Designing a minibinder for Clostridioides difficile FabZ

The target is FabZ, the 3-hydroxyacyl-[acyl-carrier-protein] dehydratase of Clostridioides difficile.

Target sequence: MLNIDEIKKLIPHRYPFLLVDKITELEVGKRAVGIKNVTVNEPFFQGHFPEYPLMPGVLIVEALAQVCGVAMMSVEENKGKLGVFAGIDKVRIKREVRPGDTLTMEVEMTTLRKNIAKADAKAYVGEELVCKGELMFALVEK

Starting minibinder: GKYEKILSLLAKGELEKALQKAEKYAEENKEEYQNSGDYDDIKYFKFNYYVYRLIIINIKFVINS

Predicted structure:
């Protein structure tokens, strides 16, 4: 549904912090599915870890948050706002993510209000669940 | 909880107060250590520190933009 150029119009994240390659499903303000190819060339593998490349769990959560950002920022009424990641609840990381994995990231907005958004988020490699939880955002005027 | 406090402050537009809370909560979790257990153990002992750091970065981005 959305290529990288279209994603970059919706969220402000850029290299090396942009962690969504493609959006494959989008239901405006309600649901999105995104893809991240995890390659040996990711900047975070320089330090995490030199002897064992491992995607930091916090960056899996960040990638999920960026998919939520696409879902939220695709809503016309949210133009001129910024979605600010504000916290988590019940987040669990179930499997390592390493070079060669492709993350499929499914988010469903459970609250989308004037100032607050929440989502259920899940990340998969193939059919294996690697991360799930609730993500919380504030919607802030520029 | 602590995340909900940050959310509440951000939702009210109180960016500097939200930042102060996030910095405090990050410091409280700074000494979490990585364990050699399964992946769930890593999440429980280090994860919140890094989440607060992400929150701090996002708030500073908004303040400075």
């Amino acid at each position: 549904m959305l290529n990288i150029d279209e994603i970059k119009k919706l969220i402000p994240h850029r290299y090396p912090f942009l962690l969504v390659d493609k959006i494959t499903e989008l239901e405006v303000g309600k649901r999105a599915v995104g893809i991240k190819n995890v390659t040996v060339n990711e900047p975070f593998f320089q330090g995490h870890f030199p002897e064992y490349p491992l995607m930091p769990g916090v960056l899996i959560v960040e990638a999920l948050a960026q998919v939520c950002g696409v879902a939220m920022m695709s809503v016309e009424e949210n133009k001129g706002k910024l979605g600010v990641f504000a916290g988590i609840d019940k987040v669990r990381i179930k499997r390592e993510v390493r070079p060669g994995d492709t993350l499929t990231m499914e988010v469903e907005m459970t609250t989308l209000r004037k100032n607050i958004a929440k989502a259920d988020a899940k990340a998969y490699v193939g059919e294996e669940l690697v991360c799930k939880g609730e993500l919380m955002f504030a919607l802030v005027e520029k | 909880g602590k995340y909900e406090k940050i959310l509440s402050l951000l939702a009210k537009g109180e960016l500097e107060k939200a930042l102060q809370k996030a910095e405090k909560y990050a410091e409280e979790n700074k000494e979490e250590y990585q364990n050699s257990g399964d992946y769930d153990d890593i999440k429980y002992f280090k994860f919140n520190y890094y989440v607060y750091r992400l929150i701090i970065i996002n708030i500073k981005f908004v303040i400075n933009s």

All structures and changes in binding described here are computed predictions, not measurements.

1. The predicted call on D40→K + L54→I + I55→V + I59→M is much weaker binding. No reliable pose emerges. In the starting design, L54 and I55 in helix 3 both rest against the target's F85, while D40 and I59 only graze the target. Reshaping that hydrophobic pair could spoil the fit, but no single substitution can be blamed.

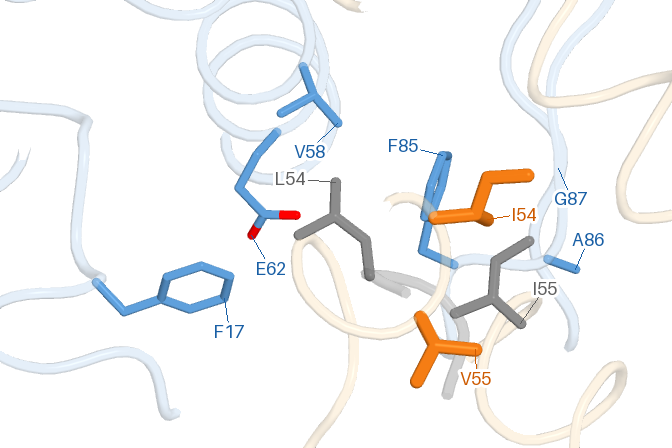
L54→I and I55→V laid onto the starting pose near the target's F17, V58, F85 and A86, with old side chains in gray, new ones in orange and target residues in blue. The close-ups each come from a single predicted structure, whose polar contacts are dashed; the description keeps to bonds found in a majority of the models.

2. As a variant of the starting design, D40→E is predicted to be about equally effective. Aspartate just brushes the target's K94, whereas the longer glutamate lies against it and forms a salt bridge with the target's R92. Exposed charge pairs often gain little over contact with water, which may explain the flat result. D40 stays.

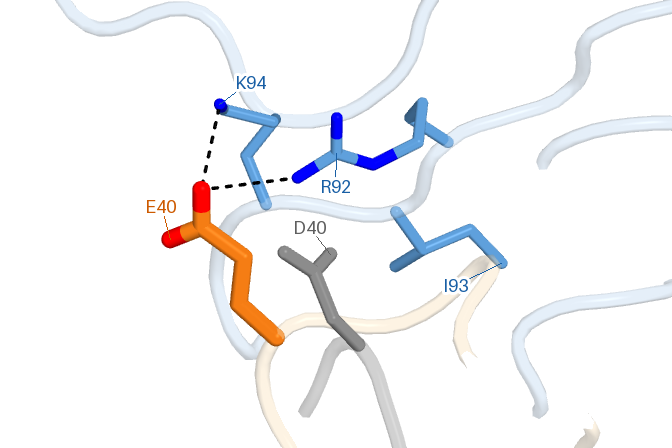
D40→E beside the target's R92, I93 and K94.

3. The L7→M mutant should bind about as well as the starting design. In helix 1, L7 covers the target's A86, I116, M136, F137 and A138. Methionine keeps most of this but misses A138, and the binder's A11 loses the target's I116. The patch seems to tolerate a flexible hydrophobic substitute without rewarding it, so L7 stays.

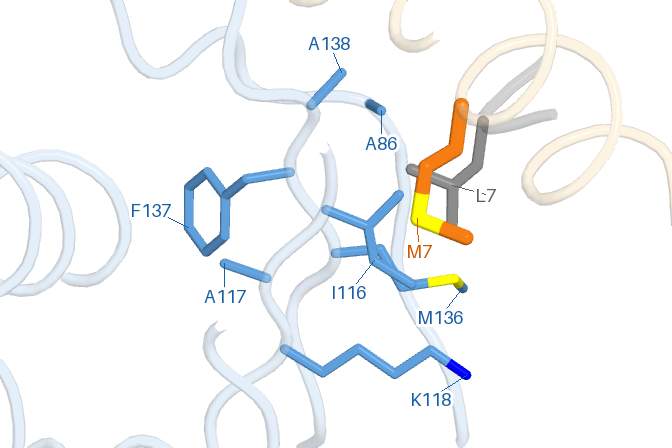
L7→M among the target's A86, I116, M136, F137 and A138.

4. For binding, E4→R + I6→R + D40→L + K43→I is predicted to be very harmful. The binder's E4 touches the target's M136 and sits near the like-charged D89, so arginine might look attractive there. The other replaced residues make little or no contact. With no dependable pose, the cause is unclear, and the starting design stands.

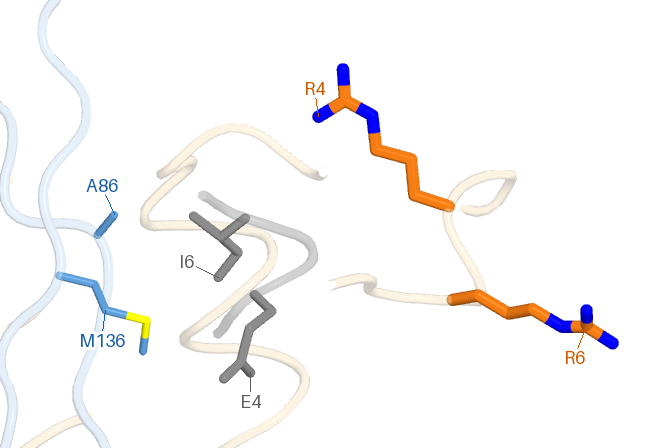
E4→R and I6→R laid onto the starting pose near the target's A86 and M136.

5. For N48→V, the prediction is a steep drop in binding. N48, in helix 3, makes only glancing contact with the target's I88, yet the valine variant has no trustworthy pose. So slight a contact does not explain the loss. Asparagine may help the binder hold its own shape, and it is retained.

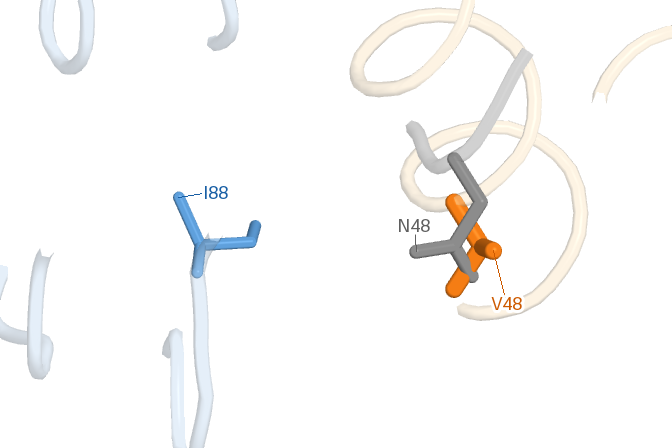
N48→V next to the target's I88.

6. Relative to the starting design, Y3→F is predicted to be a much stronger binder. Both rings lie on the target's G87 and I88, so the contact changes are elsewhere. The binder's L15 reaches the target's V140, I57 reaches F17, and N58 hydrogen bonds to H13, while the binder's V51 leaves F85. Removing the hydroxyl may let this particular sequence settle differently. This becomes the working design.

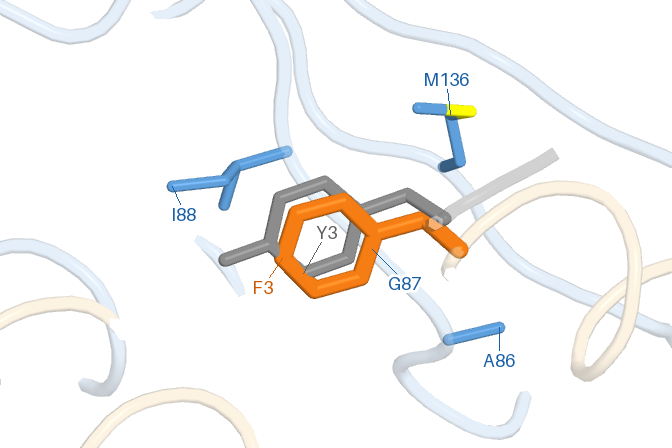
Y3→F against the target's G87 and I88.

7. The L10→V mutant should bind less avidly than the working design. Either side chain meets the target's V84 and A138, but the binder's L7, L15 and L54 lose the target's A86, V140 and F85, respectively. New contacts from the binder's F47 and F61 apparently do not compensate. The shorter valine may prop helix 1 less well against the target's strands, and L10 stays.

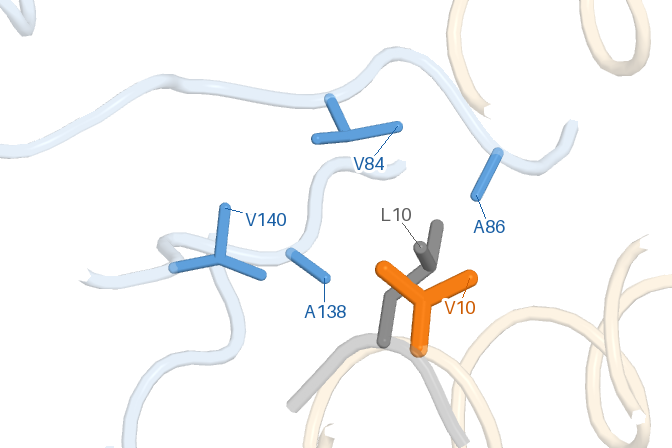
L10→V near the target's V84, A86, A138 and V140.

8. For binding, F3→Y + L7→Y + L10→Y + L54→Y is predicted to be severely damaging. The replaced leucines all sit on largely nonpolar target surface: L7 around I116 and M136, L10 on V84 and A138, and L54 around V58 and F85. Bulky rings with polar tips could crowd these sites, though there is no credible pose to check. The set is dropped.

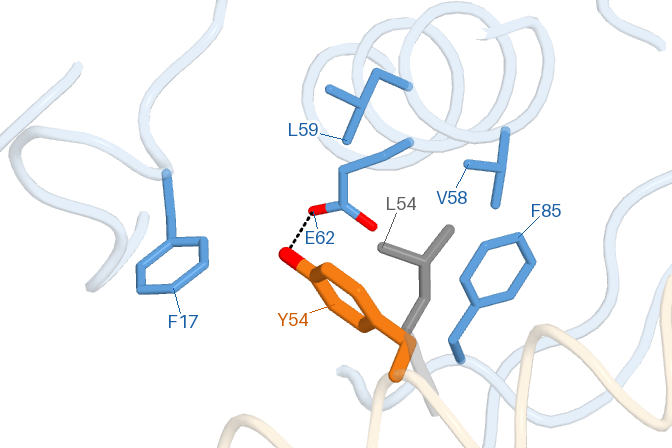
L54→Y among the target's F17, V58, E62 and F85.

9. The predicted call on E4→K + L7→I + Y50→H + I55→R is sharply reduced binding. The variant finds no convincing pose. In the working design, Y50 rests on the target's V58, and I55 on its F85 and A86. Putting histidine and arginine against such greasy surfaces is plausibly costly, as is reshaping the binder's L7, but the effects cannot be separated. None is kept.

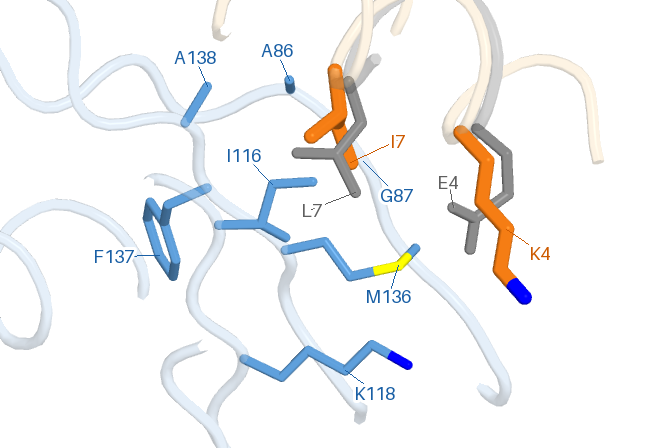
L7→I and E4→K near the target's A86, I116, K118, M136 and F137.

10. As a variant of the working design, I57→V is expected to bind about equally well. The smaller side chain no longer reaches the target's F17, and the binder's N58 loses its hydrogen bond to the target's H13. Neither contact seems to contribute much here. The working design is unchanged.

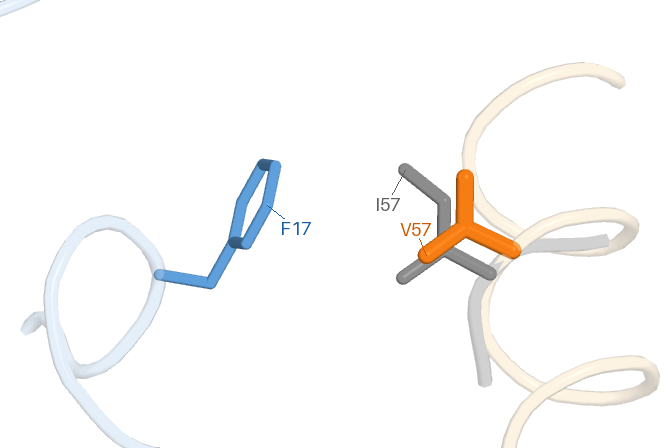
I57→V near the target's F17.

11. The I57→R mutant should bind more avidly than the working design. Arginine still meets the target's F17, and its long chain and flat charged tip can suit an aromatic neighbor at an exposed edge. The binder's N58 also gains a hydrogen bond to the backbone of the target's F85. That bond may help outweigh the packing lost by the binder's L15 on V140 and by its L54 and I55 on F85. R57 joins F3 in the working design.

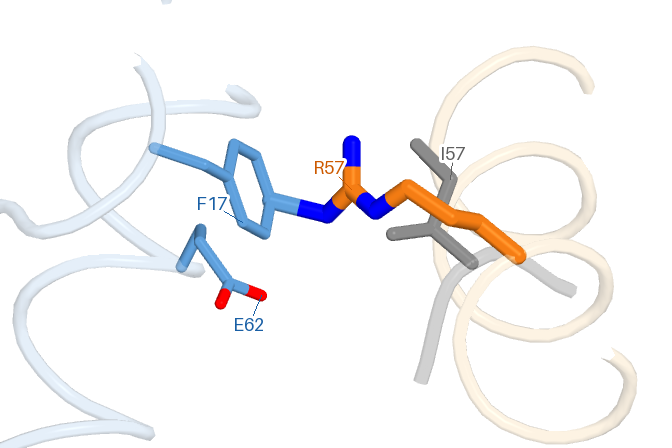
I57→R with the target's F17 and E62.

12. For binding, F61→Y is predicted to be roughly inconsequential. Both rings, near the end of helix 3, sit against the target's P12 and L82. The added hydroxyl finds no new partner and probably faces water. The working design keeps F61.

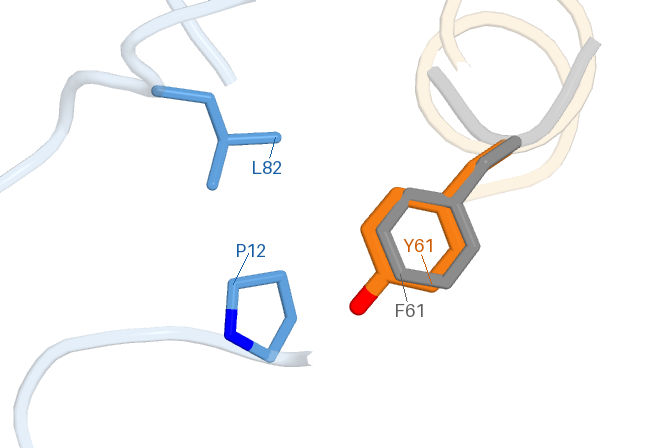
F61→Y beside the target's P12 and L82.

13. For F3→W + A11→L + L15→R + V51→Q, the prediction is far weaker binding. W3 keeps the target's G87 and I88, L11 trades its I116 for A138, R15 hydrogen bonds to its E141 backbone, and polar Q51 lies against its nonpolar V58 and I88. Meanwhile, the binder's L7 loses the target's M136 and F137, and the bond from N58 to the F85 backbone disappears. Together, the larger side chains may displace helix 1. The set is discarded.

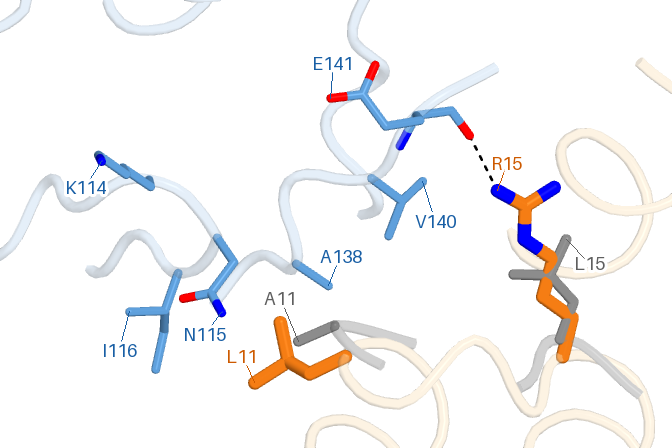
A11→L and L15→R near the target's N115, I116, A138 and E141.

14. Compared with the working design, A11→R is predicted to be a weaker binder. Alanine tucks against the target's N115 and I116, whereas arginine holds only N115. The binder's N58 again loses its bond to the target's F85 backbone, although L10, V51 and L54 gain some packing. Both larger residues tried at position 11 give up the target's I116, suggesting that a small side chain fits best. A11 stays.

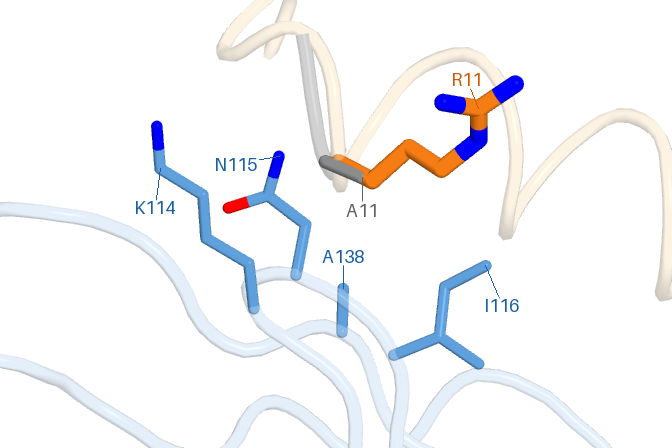
A11→R beside the target's N115 and I116.

15. The V51→I + N58→D + F61→Y + V62→A mutant should bind more tightly than the working design. I51 extends from the target's I88 to its V58 and V61. D58 keeps the hydrogen bond to the target's F85 backbone and adds contact with V84. Y61 stays on the target's P12 and L82, while A62 largely withdraws from L82. Elsewhere, the binder's E4, L10 and L54 gain packing, and A11 and F47 lose some. Fuller hydrophobic filling is a plausible reason, but the credit is shared, and F61→Y alone was neutral. All four enter the working design.

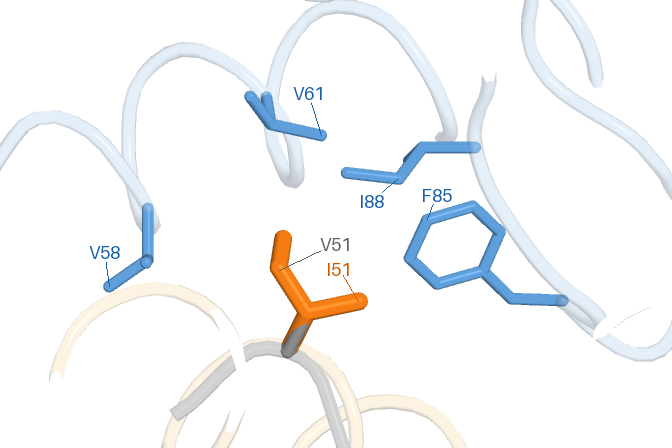
V51→I among the target's V58, V61, F85 and I88.

16. For binding, F3→Y is predicted to make little difference. Tyrosine covers the target's G87 and I88 just as phenylalanine does. This reverses the substitution that helped so much in design 6, so the hydroxyl's cost appears to depend on the rest of the binder. Perhaps the later changes in helix 3 steady the pose enough to tolerate it. F3 is retained.

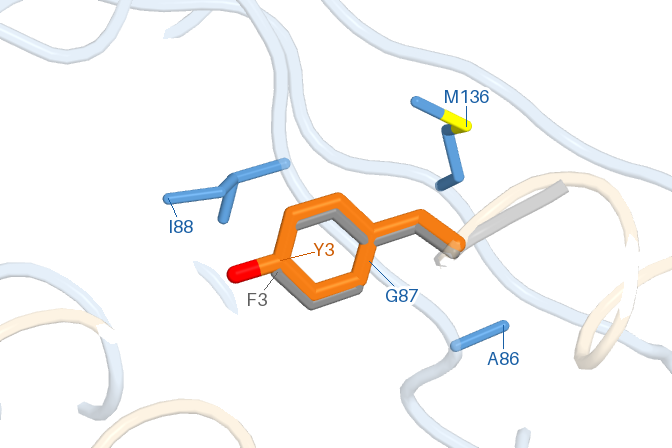
F3→Y against the target's G87 and I88.

17. The predicted call on L54→I is essentially unchanged binding. Isoleucine keeps leucine's contacts with the target's V58, E62 and F85, and the binder's F47 picks up the target's G57. Either branched shape seems to fit here, which cautions against blaming this substitution for design 1, though the background differs. L54 stays.

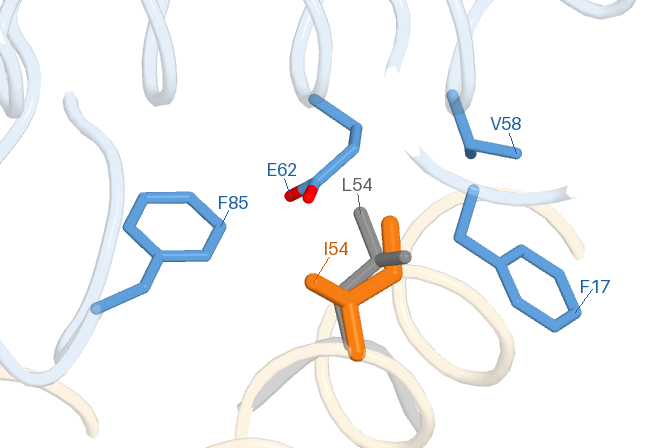
L54→I near the target's F17, V58, E62 and F85.

The best overall is design 15, which carries Y3→F + V51→I + I57→R + N58→D + F61→Y + V62→A. It has a confidently modelled interface and is predicted to bind far better than the starting design.

Final sequence: GKFEKILSLLAKGELEKALQKAEKYAEENKEEYQNSGDYDDIKYFKFNYYIYRLIIRDIKYAINS

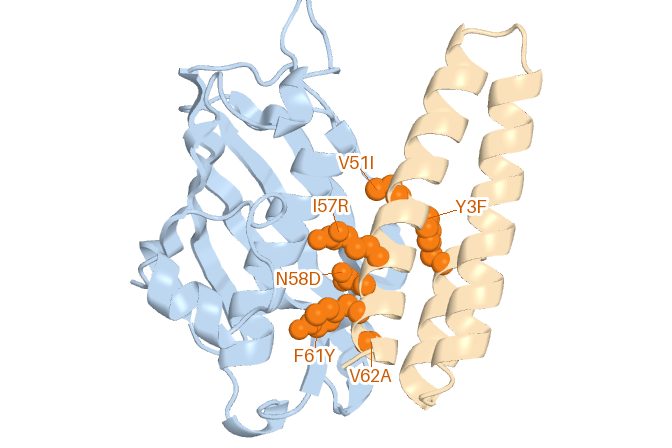
The final complex, with the target in pale blue, the binder in pale orange and side chains that differ from the start as orange spheres.

The predictions favor a mostly hydrophobic interface built from two binder helices. Helix 1 needs to lie close to the target's strands, with an aromatic ring at position 3 over the target's G87 and I88, leucine or methionine at 7 on its I116 and M136, leucine at 10 on its V84 and A138, and a small residue at 11. Phenylalanine is the safer ring at 3, although tyrosine is tolerated in the final design.

In helix 3, the binder's F47, Y50, I51, L54 and I55 cover the target surface around V58, V61, F85, I88 and I93, and isoleucine also serves at 54. Toward the helix end, the favored arrangement has arginine at 57 against the target's F17, an aspartate or asparagine at 58 bonding to its F85 backbone, and phenylalanine or tyrosine at 61 on its P12 and L82.

The predictions argue against valine at binder positions 10 and 48 and arginine at 11. Bulky or polar replacements across the hydrophobic face also fare badly, though they were tested only in combination, and an added salt bridge from position 40 brings no clear predicted gain.